Researcher: A proline lodged within a helix marks the site of interest on our target, ribonuclease Z from Flavobacteriia.

The target sequence is: MIIEKTDIATVIRNEKLSILDFFSNFSKNYAKFKNENLILDFSKSKGVDKENILLFLPIVKQHKNNGRSIVIILNEIEADNFPDEIIVVPTLVEGIDIIEMENIERDLGF

The starting nanobody is: DVQLQESGGGLVQAGGSLRLSCAASGSLDDMFIKGWWRQAPGKEREFVARILSTGKTKLADSVKGRFTISIDSAENTLALQMNRLKPEDTAVYYCFAQNFGEYWGQGTQVTVSS

How should I read the results?

Modeller: Every structure here is computed, and each verdict on binding is a prediction from a modelled interface, not a measurement. Numbering runs sequentially along each chain, without an antibody scheme. All mutations are in the nanobody, and each mutant is compared with the current lead, the best design so far. Initially that is the starting nanobody, which has no reliable placement on the target.

Researcher: What does Gln98→Tyr in CDR3 do?

Modeller: It is predicted to bind more weakly. A flexible amide becomes a bulky aromatic ring, but neither version docks convincingly, so contacts cannot explain the loss.

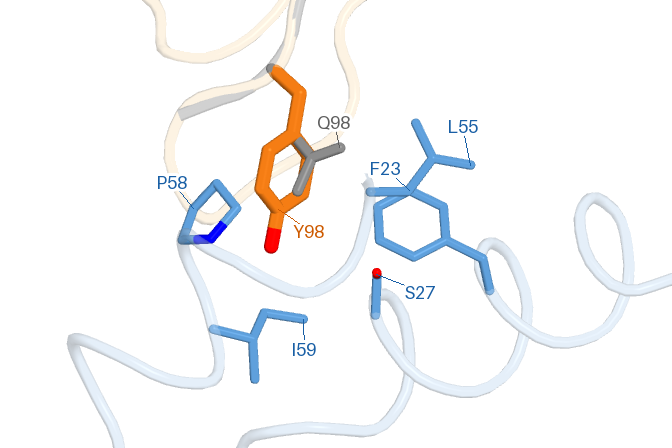
Gln98→Tyr is shown with the old side chain in gray, the new one in orange, and target residues including Phe23, Ser27 and Pro58 in blue. Each close-up shows one of several predicted models, with close polar atoms joined by dashes; some don't hold up in repeat predictions, and the text doesn't count them.

Researcher: And Phe32→Ile/Ile33→Leu in CDR1?

Modeller: Predicted binding is weaker. Both positions stay hydrophobic, though one loses its ring and the other branches differently. The pose remains uncertain, and their effects cannot be separated.

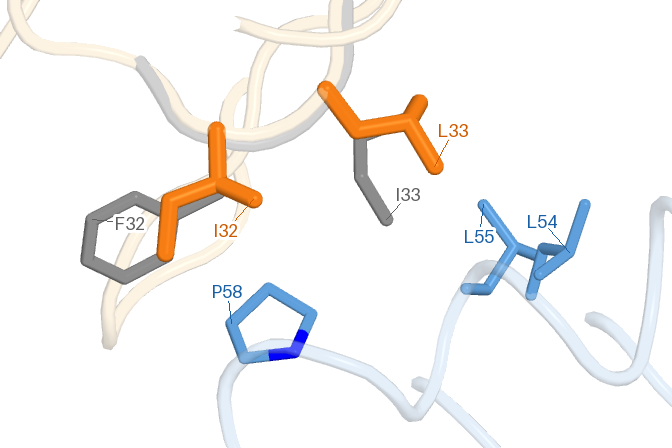
Phe32→Ile/Ile33→Leu appears with target Leu54, Leu55 and Pro58.

Researcher: What about Ile33→Val alone?

Modeller: That is expected to reduce affinity. Valine keeps the branching of isoleucine with one carbon fewer, but there is no dependable structure to show why that matters.

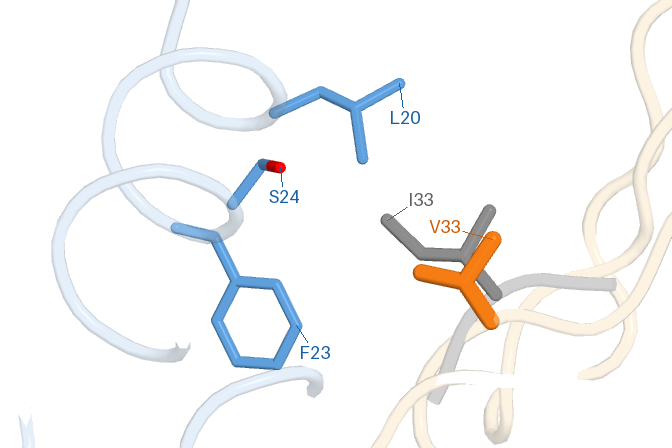
Ile33→Val is drawn with target Leu20, Phe23 and Ser24.

Researcher: How does Phe32→Leu/Lys56→Thr fare?

Modeller: The pair is predicted to destabilize the complex. CDR1 gives up an aromatic ring and CDR2 a positive charge, with no trustworthy contacts for either.

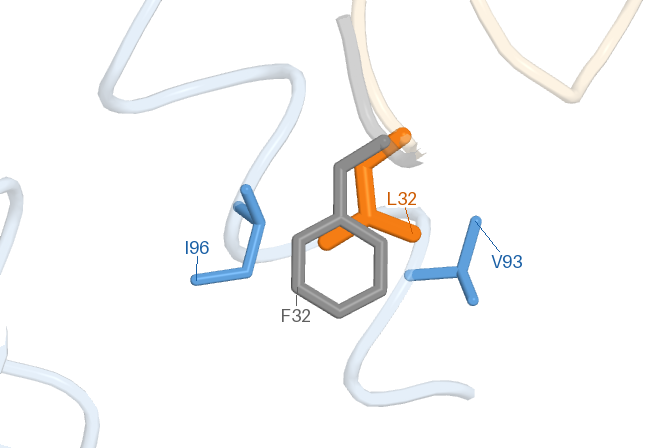
Phe32→Leu from this pair is shown with target Val93 and Ile96.

Researcher: What about Ile33→Val/Ser53→Thr/Phe100→Val, one mutation in each CDR?

Modeller: Weaker binding is predicted. Two hydrophobic side chains shrink while position 53 gains a methyl group. The valine at 33 is unfavorable alone, but the parts played by the other two are unknown.

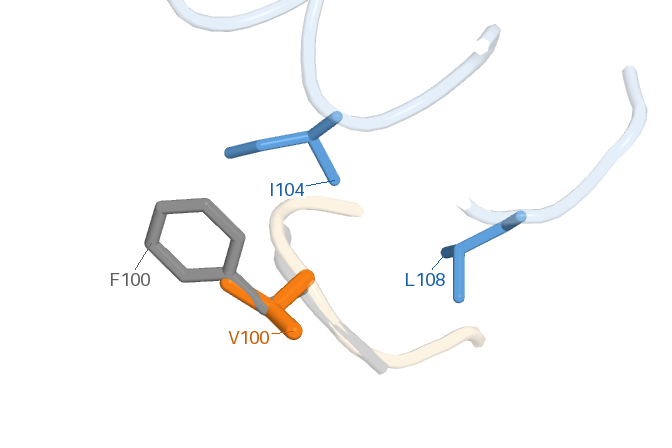
The close-up shows Phe100→Val with target Ile104 and Leu108.

Researcher: And Phe32→Met/Thr54→Val/Gln98→Leu?

Modeller: Together they are expected to reduce affinity. A ring becomes a flexible chain, and polar residues in CDR2 and CDR3 turn nonpolar. Making the loops greasier in this way does not settle the nanobody onto a site.

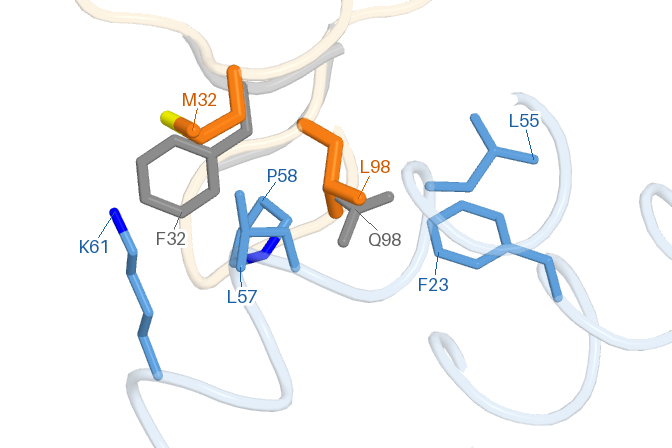
Phe32→Met and Gln98→Leu appear with target residues including Phe23, Leu55 and Pro58.

Researcher: What does Phe32→Leu do by itself?

Modeller: This mutant is predicted to bind more weakly. Since leucine is also hydrophobic, the size or flatness of the ring may matter, although the uncertain pose cannot confirm that.

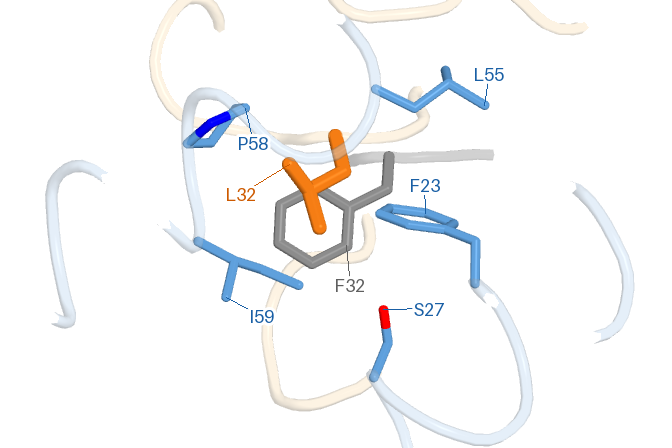
Phe32→Leu is drawn with target Phe23, Ser27, Leu55, Pro58 and Ile59.

Researcher: How about Ile33→Met/Leu52→Tyr?

Modeller: It is predicted to destabilize the complex. CDR1 gets an unbranched side chain and CDR2 a larger, more polar one. No reliable contacts point to either as the cause.

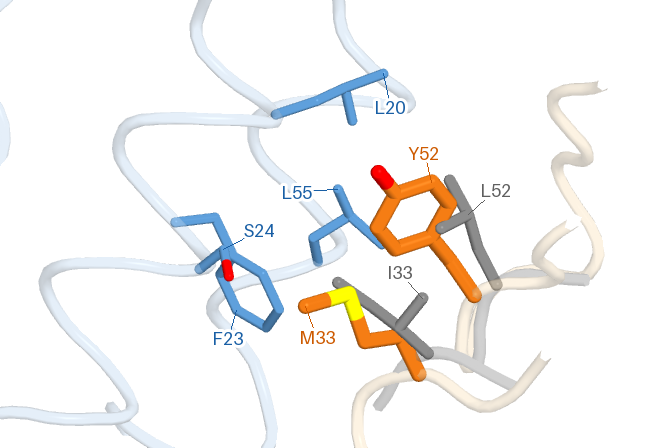
Ile33→Met/Leu52→Tyr is shown with target Leu20, Phe23, Ser24 and Leu55.

Researcher: And Phe32→Leu/Thr54→Asp/Lys56→Ile?

Modeller: Predicted binding is weaker. Alongside the leucine already seen to be unfavorable, CDR2 gains a negative charge and loses a positive one. The placement is again unresolved.

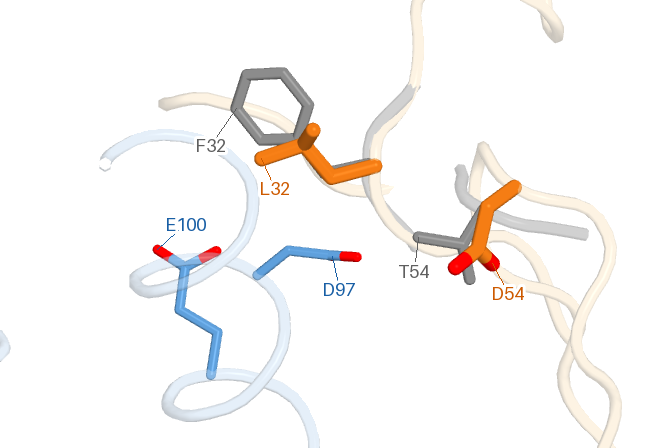
Phe32→Leu and Thr54→Asp appear with target Asp97 and Glu100.

Researcher: What happens with Ser53→Ile/Thr54→Gly in CDR2?

Modeller: That is expected to reduce affinity, so the starting nanobody remains the current lead. One position gains hydrophobic bulk while its neighbor loses its side chain, and no convincing pose emerges to explain the result.

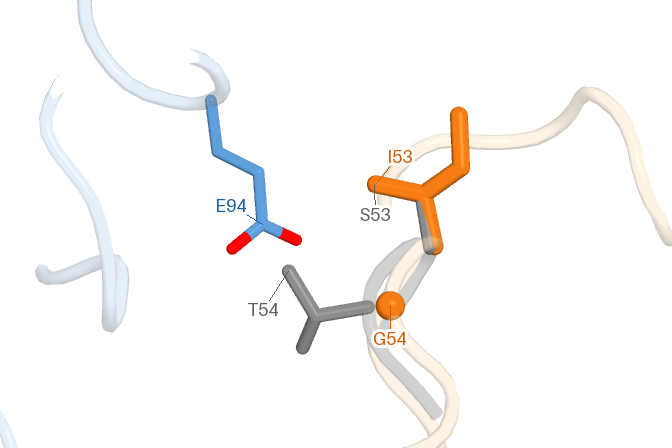
Ser53→Ile/Thr54→Gly is drawn with target Glu94.

Researcher: And Ser53→Ile alone?

Modeller: It is predicted to bind more tightly and becomes the current lead. The nanobody now has a credible pose, with its Ile53 against target Pro58 and its Thr54 against target Leu54 and Leu55. Proline's nonpolar ring plausibly suits isoleucine better than serine. The previous mutant differs only by glycine at 54, so that glycine more than cancels the benefit, perhaps by removing packing or loosening the loop.

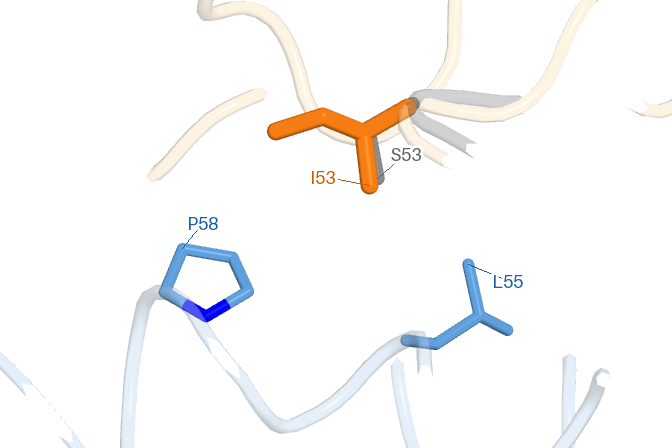
Ser53→Ile is shown with target Leu55 and Pro58.

Researcher: From there, what does Ile53→Trp/Thr54→Tyr do?

Modeller: Predicted binding is far stronger, and both mutations are carried forward. Where isoleucine meets only target Pro58, tryptophan spreads over target Leu54, Leu55, Leu57 and Pro58, and hydrogen bonds to the backbone of Leu55. Tyrosine keeps threonine's two leucine contacts, while also resting against target Glu51 and hydrogen bonding to its backbone.

Elsewhere, nanobody Ile33 gains contact with target Phe23, and nanobody Lys56 forms a salt bridge with target Glu51. Large rings bearing hydrogen bond donors seem to suit this leucine-rich helix, though neither mutation can take the credit alone.

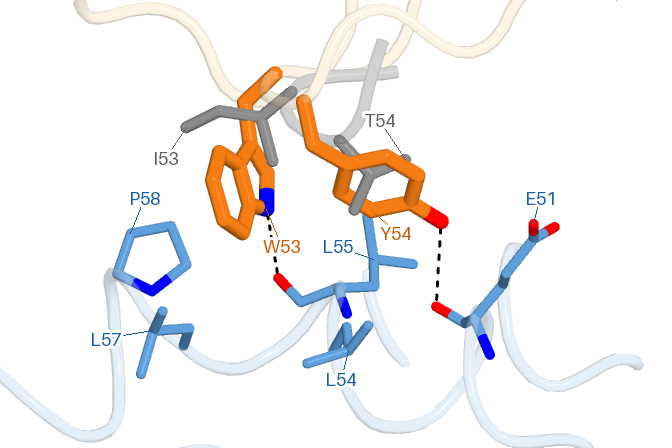
Ile53→Trp/Thr54→Tyr appears with target Glu51, Leu54, Leu55, Leu57 and Pro58.

Researcher: What about Tyr54→Met?

Modeller: It is predicted to destabilize the complex, so tyrosine stays. Methionine still reaches target Leu54 and Leu55, but loses both the packing and the backbone hydrogen bond at target Glu51. Nanobody Arg50 also loses contact with target Leu20. I infer that covering the leucines is only part of what tyrosine contributes.

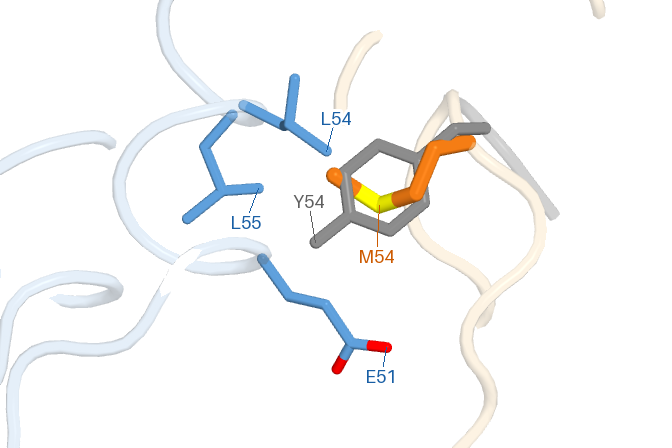
Tyr54→Met is drawn with target Glu51, Leu54 and Leu55.

Researcher: How does Gln98→Leu/Asn99→His/Phe100→Tyr in CDR3 fare?

Modeller: It is expected to reduce affinity sharply. In the current lead, Gln98 lies against target Ser24 and Lys28, hydrogen bonding to the serine's side chain and backbone. Nanobody Asn99 just grazes target Ser27, while Phe100 nestles among target Ser27, Tyr30, Ile59 and Gln62. The mutant cannot be placed reliably, so I cannot tell which change is responsible.

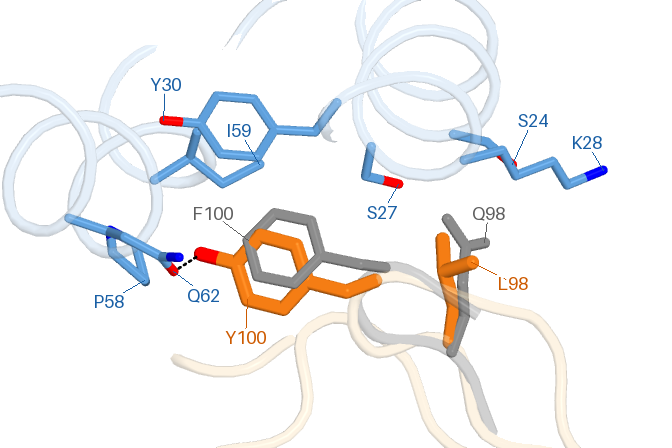
Gln98→Leu and Phe100→Tyr are shown with target residues including Ser24, Lys28, Tyr30 and Gln62.

Researcher: And Phe32→Asp/Arg50→Phe/Tyr54→Lys?

Modeller: This mutant is predicted to bind far more weakly, and it has no dependable pose. In the current lead, Phe32 covers target Phe23, Ser27, Pro58 and Ile59, Arg50 in CDR2 leans on target Leu20, and Tyr54 engages target Glu51, Leu54 and Leu55. Putting charges against those largely nonpolar surfaces is probably costly, but none of the three changes is isolated.

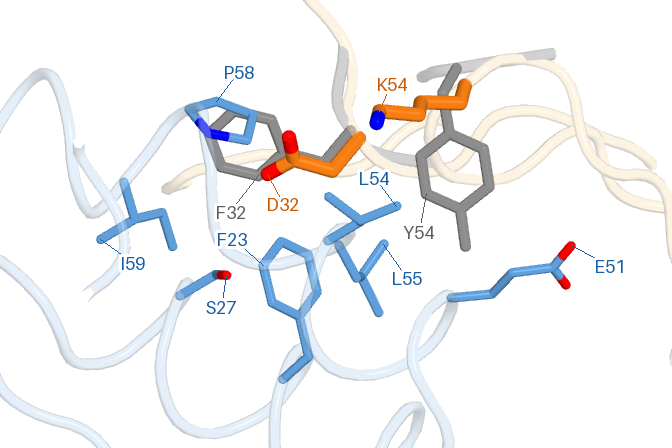
Phe32→Asp and Tyr54→Lys appear with target residues including Phe23, Glu51, Leu55 and Pro58.

Researcher: What about Phe32→Ile/Tyr54→Val/Asn99→Ser?

Modeller: Predicted binding is much weaker, and the current lead stands. Two interface rings become smaller branched groups, and valine cannot supply tyrosine's hydrogen bond to target Glu51. Serine also shortens the side chain beside target Ser27. Lost packing is a reasonable guess, but the mutant's placement is too uncertain to check it.

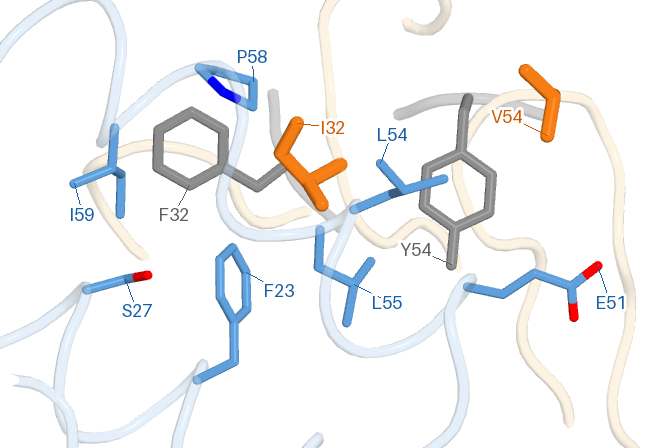
Phe32→Ile and Tyr54→Val are drawn with target residues including Phe23, Glu51, Leu54 and Ile59.

Researcher: What does Lys58→Glu/Gln98→Leu/Phe100→Tyr do?

Modeller: It is expected to enhance affinity greatly, and all three mutations are kept. In CDR2, Lys58 has no steady partner, and its replacement only brushes target Leu20 and Asn52. Nanobody Leu98 gives up glutamine's hydrogen bonds but still lies against target Ser24 and Lys28, whose long carbon chain may suit it. Nanobody Tyr100 loses phenylalanine's contact with target Ser27, keeps those with Tyr30, Ile59 and Gln62, and adds a hydrogen bond to Gln62.

Elsewhere, nanobody Trp53 gains a hydrogen bond to the backbone of target Leu54, and the backbone of nanobody Asn99 bonds to target Ser27. Nanobody Lys56 stops packing against target Glu51 but retains the salt bridge.

The same mutations at 98 and 100 fare badly in the mutant with Asn99→His. The histidine may be harmful, the glutamate helpful, or both; these mutants cannot distinguish the possibilities.

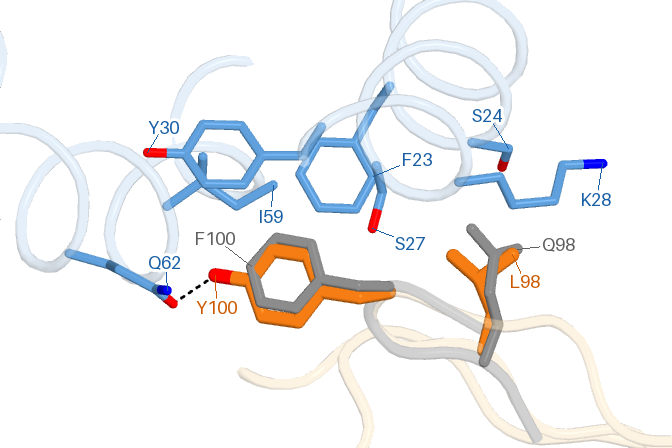
Gln98→Leu and Phe100→Tyr are shown with target residues including Ser24, Ser27, Lys28, Tyr30 and Gln62.

Researcher: Which design is best overall?

Modeller: The one carrying Ser53→Trp/Thr54→Tyr/Lys58→Glu/Gln98→Leu/Phe100→Tyr. It is predicted to bind far more tightly than the starting nanobody, with a confidently modelled interface.

Its sequence is: DVQLQESGGGLVQAGGSLRLSCAASGSLDDMFIKGWWRQAPGKEREFVARILWYGKTELADSVKGRFTISIDSAENTLALQMNRLKPEDTAVYYCFALNYGEYWGQGTQVTVSS

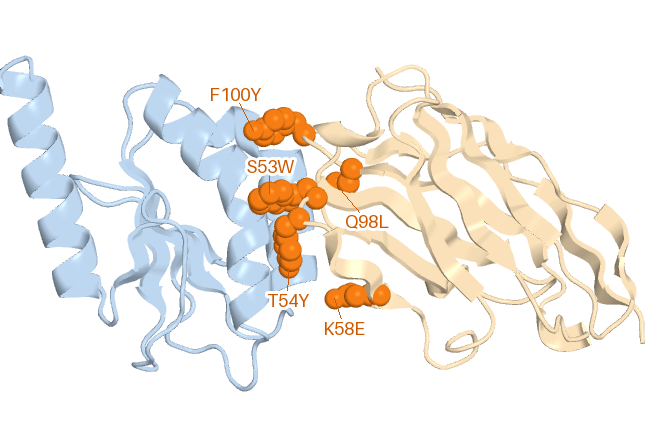
The whole complex is shown with the target in pale blue, the nanobody in pale orange, and side chains that differ from the start as orange spheres.

Researcher: So what does this target want from a binder?

Modeller: The predictions favor aromatic packing across its helices, supported by hydrogen bonds. In CDR2, that means Trp53 over target Pro58 and the nearby leucines, Leu52 against target Leu55, and Tyr54 over target Glu51, Leu54 and Leu55, now hydrogen bonding to target Asn52. In CDR1, Phe32 spans target Phe23 and Pro58, while Ile33 joins CDR2's Arg50 against target Leu20.

In CDR3, the favored combination is nonpolar Leu98, retained Asn99, and Tyr100 bonding to target Gln62, seen only together with nanobody Glu58. Complementary charges complete the interface: nanobody Lys56 pairs with target Asp49 and Glu51, and nanobody Glu102 with target Lys28.

The predictions argue against leucine at nanobody position 32, valine at 33, and glycine or methionine at 54. Charged residues at 32 or 54 and replacements for Asn99 also look risky, although that evidence comes only from combined mutations.